The site on structural protein P5 from Comamonadaceae confronts a binder with mixed chemistry. Its largely helical surface sets small hydrophobic side chains and aromatic rings among lysines, arginines and glutamates, and burying such charged groups costs them their contact with water.

Target sequence: MAADQSSDPRFVVFEAPVWGLRALAKVLLSYSRKYGLRTPEAIVGRWAPPTENDTGAYARQVAKALAVGVGDVVDLENAGTLAVLVAAIVSHENGEQPYSSALIAQAVALALE

The starting design was a 75-residue minibinder: MIEIEIIYKDGERIPIDIESIGDLNFLQPFFAKRGVKFVRFEFEGKTYILDVENNTLSSADSSLKINFKDIKFLQ

Predicted complex (target, then binder):
């Protein structure tokens, strides 16, 4: 039904979720590799610019998940770090975490190959 | 890998790489929240534009608009 589709997070994640999580990880890696964006505030500033977002609150939530300050450099080439970053973004965007840590780790490993 | 171009509402364009066009189904809601207006990519010699707000895909060579969920066969 139309109402279910408009509010249904399951519909957003219907397609091959490991590949979508990998796609997100690849976006974040390109930020680090091509643009030198390696802090929570820099990464979120590009991922979720202030035009449509409360970027400061978003960046603080991401930094908290990584156990760093918003201006602290993190190593996106580290699989654990990238997985935490991906998980934090998904949780923020969806309002919940629909994916297991194992699925996210798998997607991150694929992105780093 | 497929290079796509993320086009923000203010006109800024940022290239990124994705593995397959189907991955856009997962990323589209994130793009909307980030202020992305369009995603531009090339597939099999054609240029496509995804309208992020309307979740519709169109080609410069065609007046036909396709619901994005119907394009998974392109992958």
């Amino acid at each position: 039904m139309a109402a279910d589709q408009s509010s249904d997070p399951r519909f957003v994640v219907f397609e091959a979720p490991v590949w979508g999580l990998r796609a997100l990880a690849k976006v974040l890696l390109s930020y680090s590799r091509k643009y030198g964006l390696r802090t929570p505030e820099a990464i979120v500033g590009r991922w979720a610019p202030p035009t449509e977002n409360d970027t400061g609150a978003y960046a603080r939530q991401v930094a908290k998940a990584l156990a760093v300050g918003v201006g602290d450099v993190v190593d996106l080439e580290n699989a654990g770090t990238l997985a935490v970053l991906v998980a934090a973004i998904v949780s923020h965007e969806n309002g919940e975490q629909p994916y297991s840590s194992a699925l996210i780790a798998q997607a991150v490993a694929l992105a780093l190959e | 890998m497929i290079e796509i171009e993320i086009i923000y509402k203010d006109g800024e364009r940022i290239p990124i790489d994705i593995e397959s066009i189907g991955d856009l189904n997962f990323l589209q809601p994130f793009f909307a929240k980030r202020g992305v207006k369009f995603v531009r990519f090339e597939f099999e010699g054609k240029t496509y534009i995804l309208d992020v707000e309307n979740n519709t895909l169109s080609s410069a060579d065609s007046s036909l608009k396709i619901n994005f969920k119907d394009i998974k066969f392109l992958q």

All structures and outcomes below were computed, and none was measured.

## Round 1: Pro15Leu/Ile18Arg/Phe26Ile/Leu27Pro

Predicted engagement of the target waned sharply with Pro15Leu/Ile18Arg/Phe26Ile/Leu27Pro. Binder Phe26 had rested against target Gly20 and Tyr99, and binder Leu27 against target Ala23 and Leu24. The variant could not be placed reliably. Proline may have disrupted the binder's first helix, though its effect was not isolated.

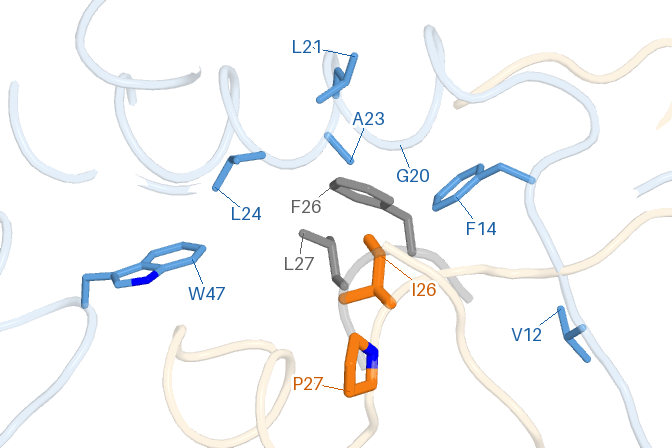
Phe26Ile/Leu27Pro near target Gly20, Ala23 and Leu24, with old side chains gray, new ones orange and target residues blue. The close-ups each come from a single predicted structure, whose polar contacts are dashed; the text goes by what most predictions agree on, which may be fewer bonds.

## Round 2: Ile18Gln

Ile18Gln seemed to leave predicted affinity lower, and no dependable binding mode emerged. This second-strand isoleucine had no persistent target partner, so contacts did not explain the loss.

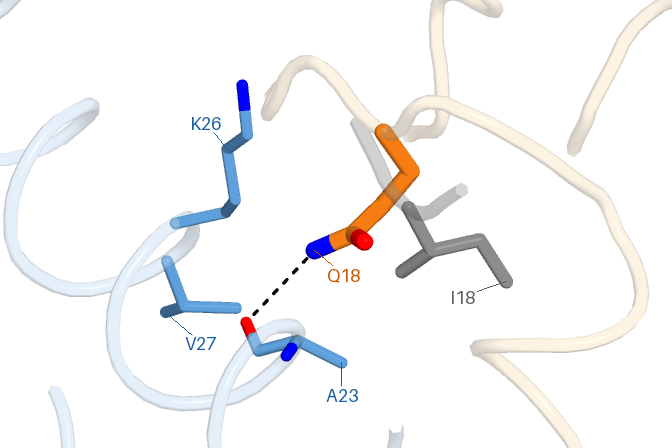
Ile18Gln near target Ala23, Lys26 and Val27.

## Round 3: Phe26Tyr

Carrying Phe26Tyr, the modelled complex appeared about as stable as the running best, still the starting design. The ring stayed on target Gly20 and traded target Tyr99 for Trp19, suggesting room for a hydroxyl but no benefit from it.

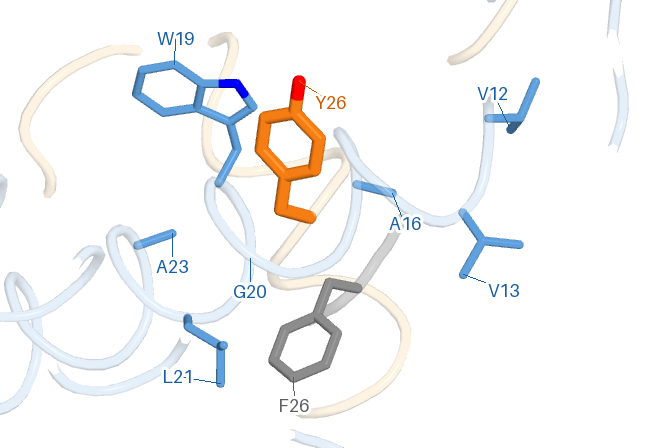
Phe26Tyr near target Trp19, Gly20 and Leu21.

## Round 4: Pro15Ile

The Pro15Ile variant was predicted to bind more tightly and became the running best. In the second strand, proline had only grazed target Tyr35, whereas isoleucine hydrogen-bonded to it through the backbone. Replacing proline restores an amide hydrogen and may have regularized the strand. The binder also shifted, rearranging its salt bridges and losing the one to target Glu52.

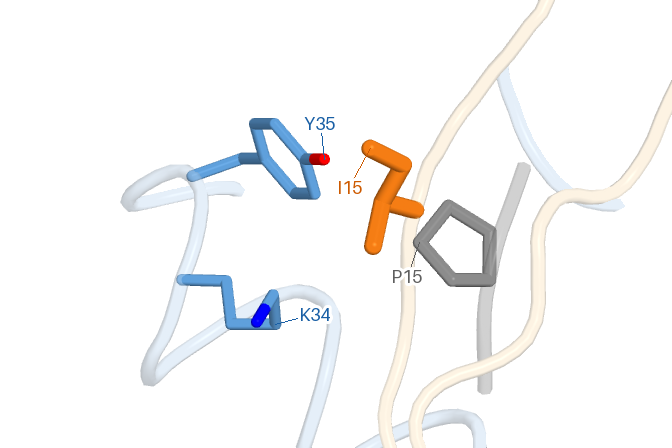
Pro15Ile beside target Lys34 and Tyr35.

## Round 5: Phe26Lys

Phe26Lys was a predicted loss for binding. Lysine still lay against target Trp19 and Gly20, but the binder moved, and its Tyr8 lost a hydrogen bond to the backbone of target Arg46. A flexible, charged chain probably covered this patch less well than either aromatic ring.

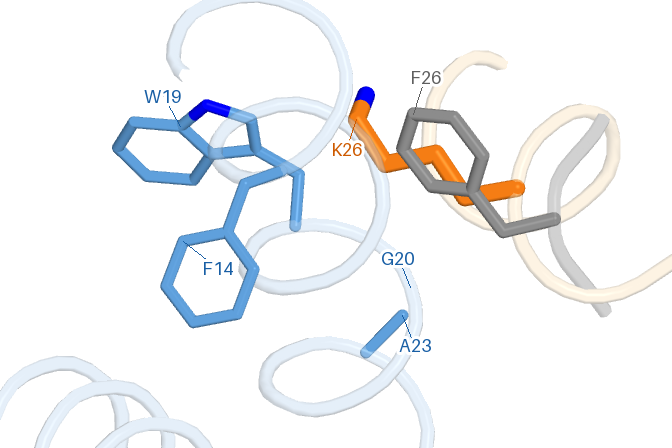
Phe26Lys near target Phe14, Trp19 and Gly20.

## Round 6: Arg34His

Modelled engagement intensified with Arg34His, which was carried forward. This loop position kept its packing against target Trp47 and Ala48 and its hydrogen bond to target Asn53. It left target Tyr58, and a hydrogen bond replaced its salt bridge to target Glu93. A compact polar ring may have fitted these mixed surroundings with less flexibility to give up.

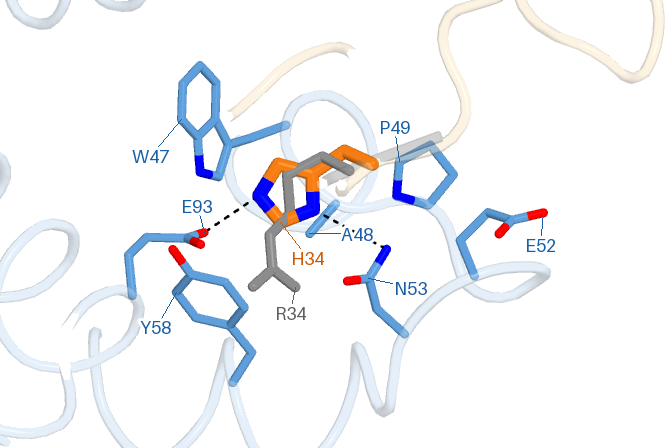
Arg34His among target Trp47, Ala48, Asn53 and Glu93.

## Round 7: Ala60Ser

Ala60Ser left computed affinity about where it was and was not kept. Neither residue at this fifth-strand position made lasting contact with the target.

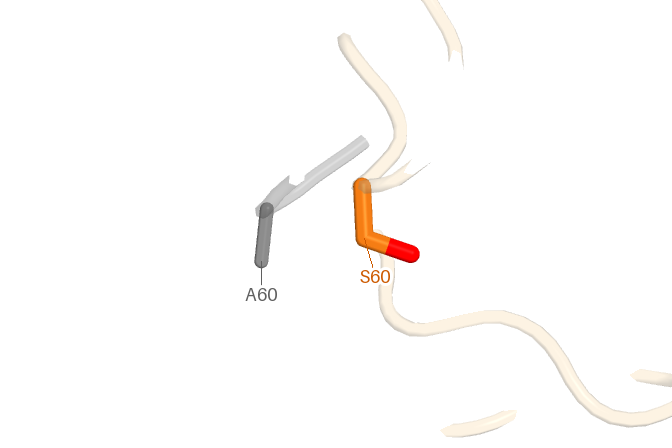
Ala60Ser, with no target residue close enough to draw.

## Round 8: Met1Asp/Glu19Tyr

With Met1Asp/Glu19Tyr, the predicted complex appeared more stable, and both mutations were kept. Binder Asp1 formed a salt bridge with target Lys26, which methionine had only brushed. Binder Tyr19 gave up glutamate's bridge to that lysine, lay against target Arg22 and Lys26, and hydrogen-bonded to the backbone of target Ala111. The pair seemingly preserved charge pairing while adding packing, but neither was tested alone.

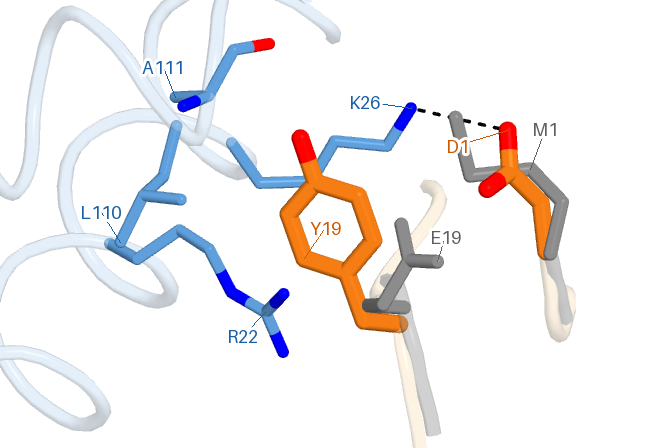
Met1Asp/Glu19Tyr near target Arg22, Lys26 and Ala111.

## Round 9: Phe30Leu

The Phe30Leu variant was expected to bind about as well as the running best and was not adopted. Leucine on the first helix met target Trp47 and Glu93 as phenylalanine had, although the binder shifted and its Tyr19 lost target Lys26 and Ala111.

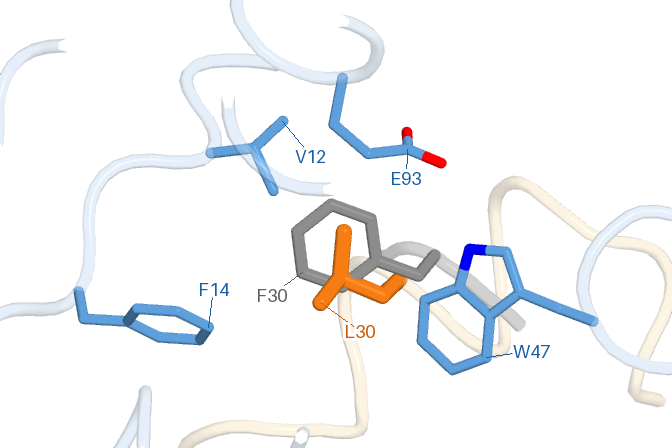
Phe30Leu near target Phe14, Trp47 and Glu93.

## Round 10: Glu12Ala/Phe30Leu/Ile66Ser/Phe73Leu

Glu12Ala/Phe30Leu/Ile66Ser/Phe73Leu was a predicted gain for binding and became the running best. Binder position 12 lost its salt bridge to target Arg46, and binder Asp10 took it over. Binder Leu30 retained target Trp47 and Glu93, while positions 66 and 73 had no regular partners.

In the shifted pose, binder Asp1 switched from target Lys26 to Arg22, and binder Tyr8 hydrogen-bonded to target Tyr31 instead of the Arg46 backbone. This reseating may explain the gain, which could not be assigned to one mutation.

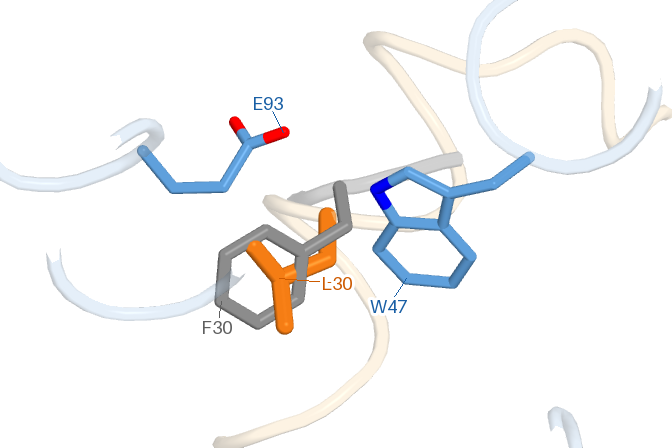
Phe30Leu beside target Trp47 and Glu93.

## Round 11: Tyr8Phe/Leu30Gln

Computed engagement fell steeply with Tyr8Phe/Leu30Gln. Lacking a hydroxyl, binder Phe8 on the first strand touched target Tyr31 without hydrogen-bonding to it, and left target Arg46. Binder Gln30 kept target Trp47 but lost Glu93. Both the missing bond and a polar amide against tryptophan could have contributed.

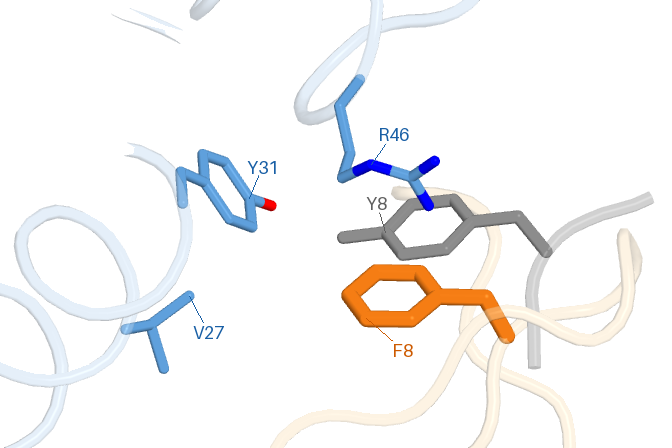
Tyr8Phe near target Val27, Tyr31 and Arg46.

## Round 12: Arg13Asp/Asp23Glu/Phe26Leu/Leu27Phe

Arg13Asp/Asp23Glu/Phe26Leu/Leu27Phe left predicted affinity far lower. Binder Asp13 kept the backbone bonds to target Lys34 and Tyr35 and added a salt bridge to that lysine, while binder Glu23 stayed on target Trp19. However, binder Leu26 abandoned target Gly20, Leu21 and Tyr99 for Phe14, as binder Phe27 extended from target Ala23 onto Gly20. Disturbed helix packing plausibly outweighed the new charge pair.

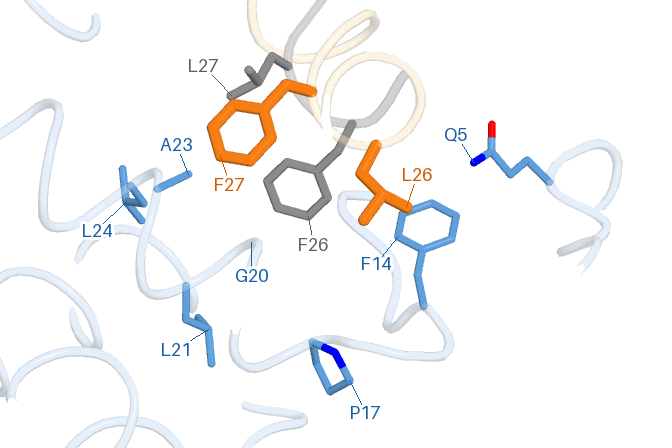
Phe26Leu/Leu27Phe near target Phe14, Gly20, Leu21 and Ala23.

## Round 13: Arg13His/Ile14Met/Ile16Val/Ile18Val

Carrying Arg13His/Ile14Met/Ile16Val/Ile18Val, the modelled complex appeared less stable than the running best. Binder His13 lost the backbone bonds to target Lys34 and Tyr35, and binder Met14 left target Val27 and Ser30 for Arg46. Binder Val16 exchanged target Ala23 and Lys26 for Ser30 and Tyr31, while position 18 lost its faint contacts. The second strand seemed to have slid into a poorer fit.

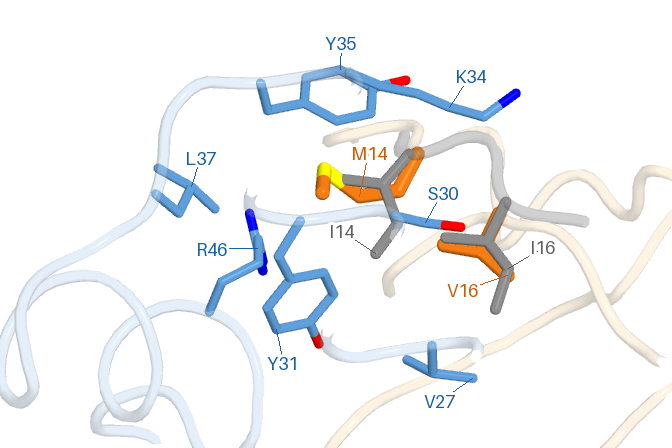
Ile14Met/Ile16Val near target Val27, Tyr31, Tyr35 and Arg46, with the old binder laid onto the new pose.

## Round 14: Tyr19Asp

The Tyr19Asp variant was predicted to bind far less tightly. This loop tyrosine had by now settled against target Trp19, whereas aspartate, in a shifted pose, formed salt bridges with target Arg22 and Lys26. Charge pairs competing with water apparently could not replace the aromatic packing.

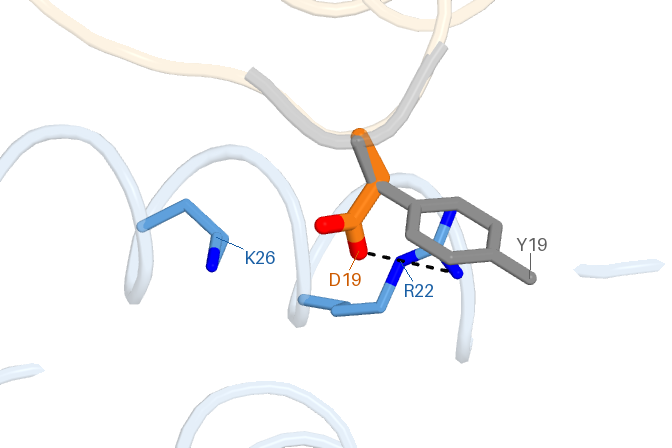
Tyr19Asp near target Arg22 and Lys26, with the old binder laid onto the new pose.

## Round 15: Tyr8Pro/Ile16Val

Tyr8Pro/Ile16Val was a large predicted loss for binding, leaving no trustworthy placement. Binder Tyr8 had engaged target Tyr31 and Arg46, and binder Ile16 had covered target Ala23, Lys26 and Val27. Proline removed the phenol and may have distorted the first strand, but the shorter valine could share responsibility.

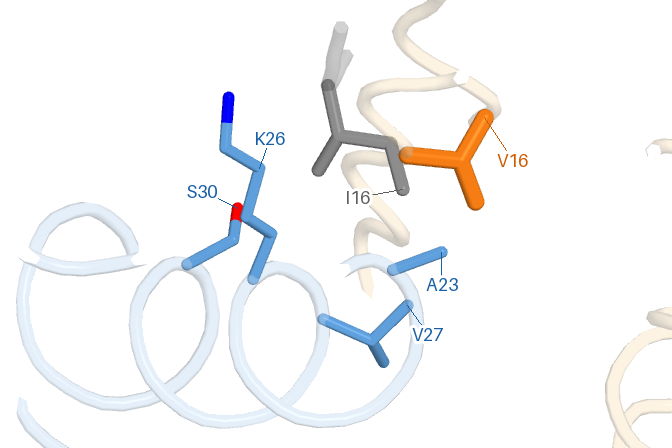
Ile16Val near target Ala23, Lys26 and Val27, with the variant laid onto the earlier design's pose.

## Round 16: Asp23Tyr

Predicted engagement weakened greatly with Asp23Tyr. On the first helix, tyrosine kept aspartate's contact with target Trp19 and reached target Ala16, hydrogen-bonding to its backbone. Elsewhere, binder Asp17, Phe26 and Phe31 lost target Lys26, Leu21 and Val27, respectively. The bulkier residue may have wedged the interface apart.

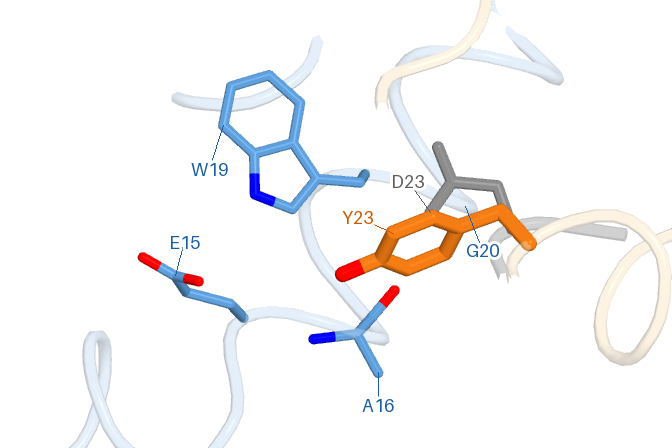
Asp23Tyr near target Ala16, Trp19 and Gly20.

## Round 17: Ile16Gln

Ile16Gln seemed to leave computed affinity much lower. Of target Ala23, Lys26 and Val27, glutamine retained only the valine. The binder shifted, and its Tyr8 and Asp10 lost their bonds to target Tyr31 and Arg46. An amide probably suited this aliphatic patch poorly.

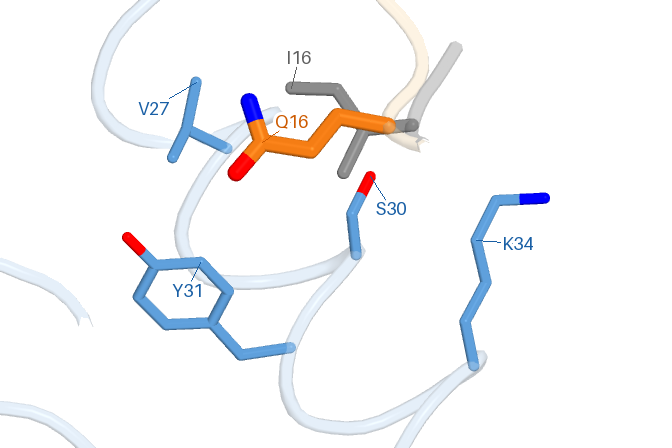
Ile16Gln near target Val27, Ser30 and Tyr31, with the old binder laid onto the new pose.

## Round 18: Leu30Phe

With Leu30Phe, the modelled complex appeared less stable than the running best. Both residues touched target Trp47 and Glu93, but binder Phe31 lost target Val27 while binder Leu27 gained target Leu24. Since the opposite swap had been neutral in round 9, the preference for leucine probably depended on the accompanying mutations or the altered pose.

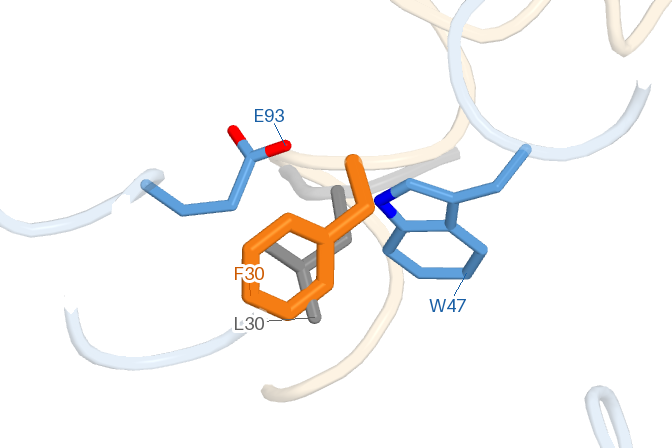
Leu30Phe beside target Trp47 and Glu93.

## What the predictions favor

The best design came from round 10 and was predicted to bind far better than the start. It carried Met1Asp/Glu12Ala/Pro15Ile/Glu19Tyr/Phe30Leu/Arg34His/Ile66Ser/Phe73Leu.

Final sequence: DIEIEIIYKDGARIIIDIYSIGDLNFLQPLFAKHGVKFVRFEFEGKTYILDVENNTLSSADSSLKSNFKDIKLLQ

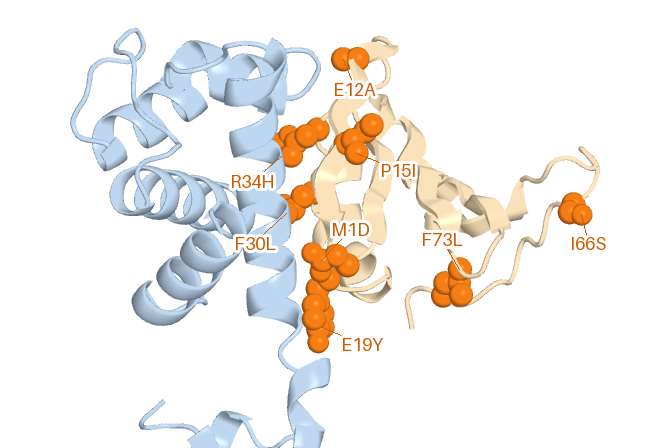
The final complex, with the target pale blue, the binder pale orange and side chains that differ from the start as orange spheres.

The predictions favor a binder strand laid along the target helix from Ala23 to Tyr35. That strand offers hydrophobic Ile14 and Ile16, backbone hydrogen bonds from positions 13 and 17, and isoleucine rather than proline at 15. Nearby, binder Tyr8 supplies a hydrogen bond to target Tyr31, and binder Tyr19 a ring for target Trp19.

On the binder's helix, they favor a small residue at 23, an aromatic ring at 26 over target Gly20, and leucine at 27 and, in this setting, at 30. Just beyond it, histidine at 34 suits target Trp47 and Glu93. Binder Asp1, Asp10 and Lys33 complement the charges of target Arg22, Arg46 and Glu93.

They disfavor glutamine at binder position 16 or 18, aspartate at 19, tyrosine at 23 and lysine at 26. Proline at 8 or 27 is also suspect, though it was tried only in combination. New salt bridges did not rescue predicted binding where they came at the cost of aromatic or hydrophobic packing.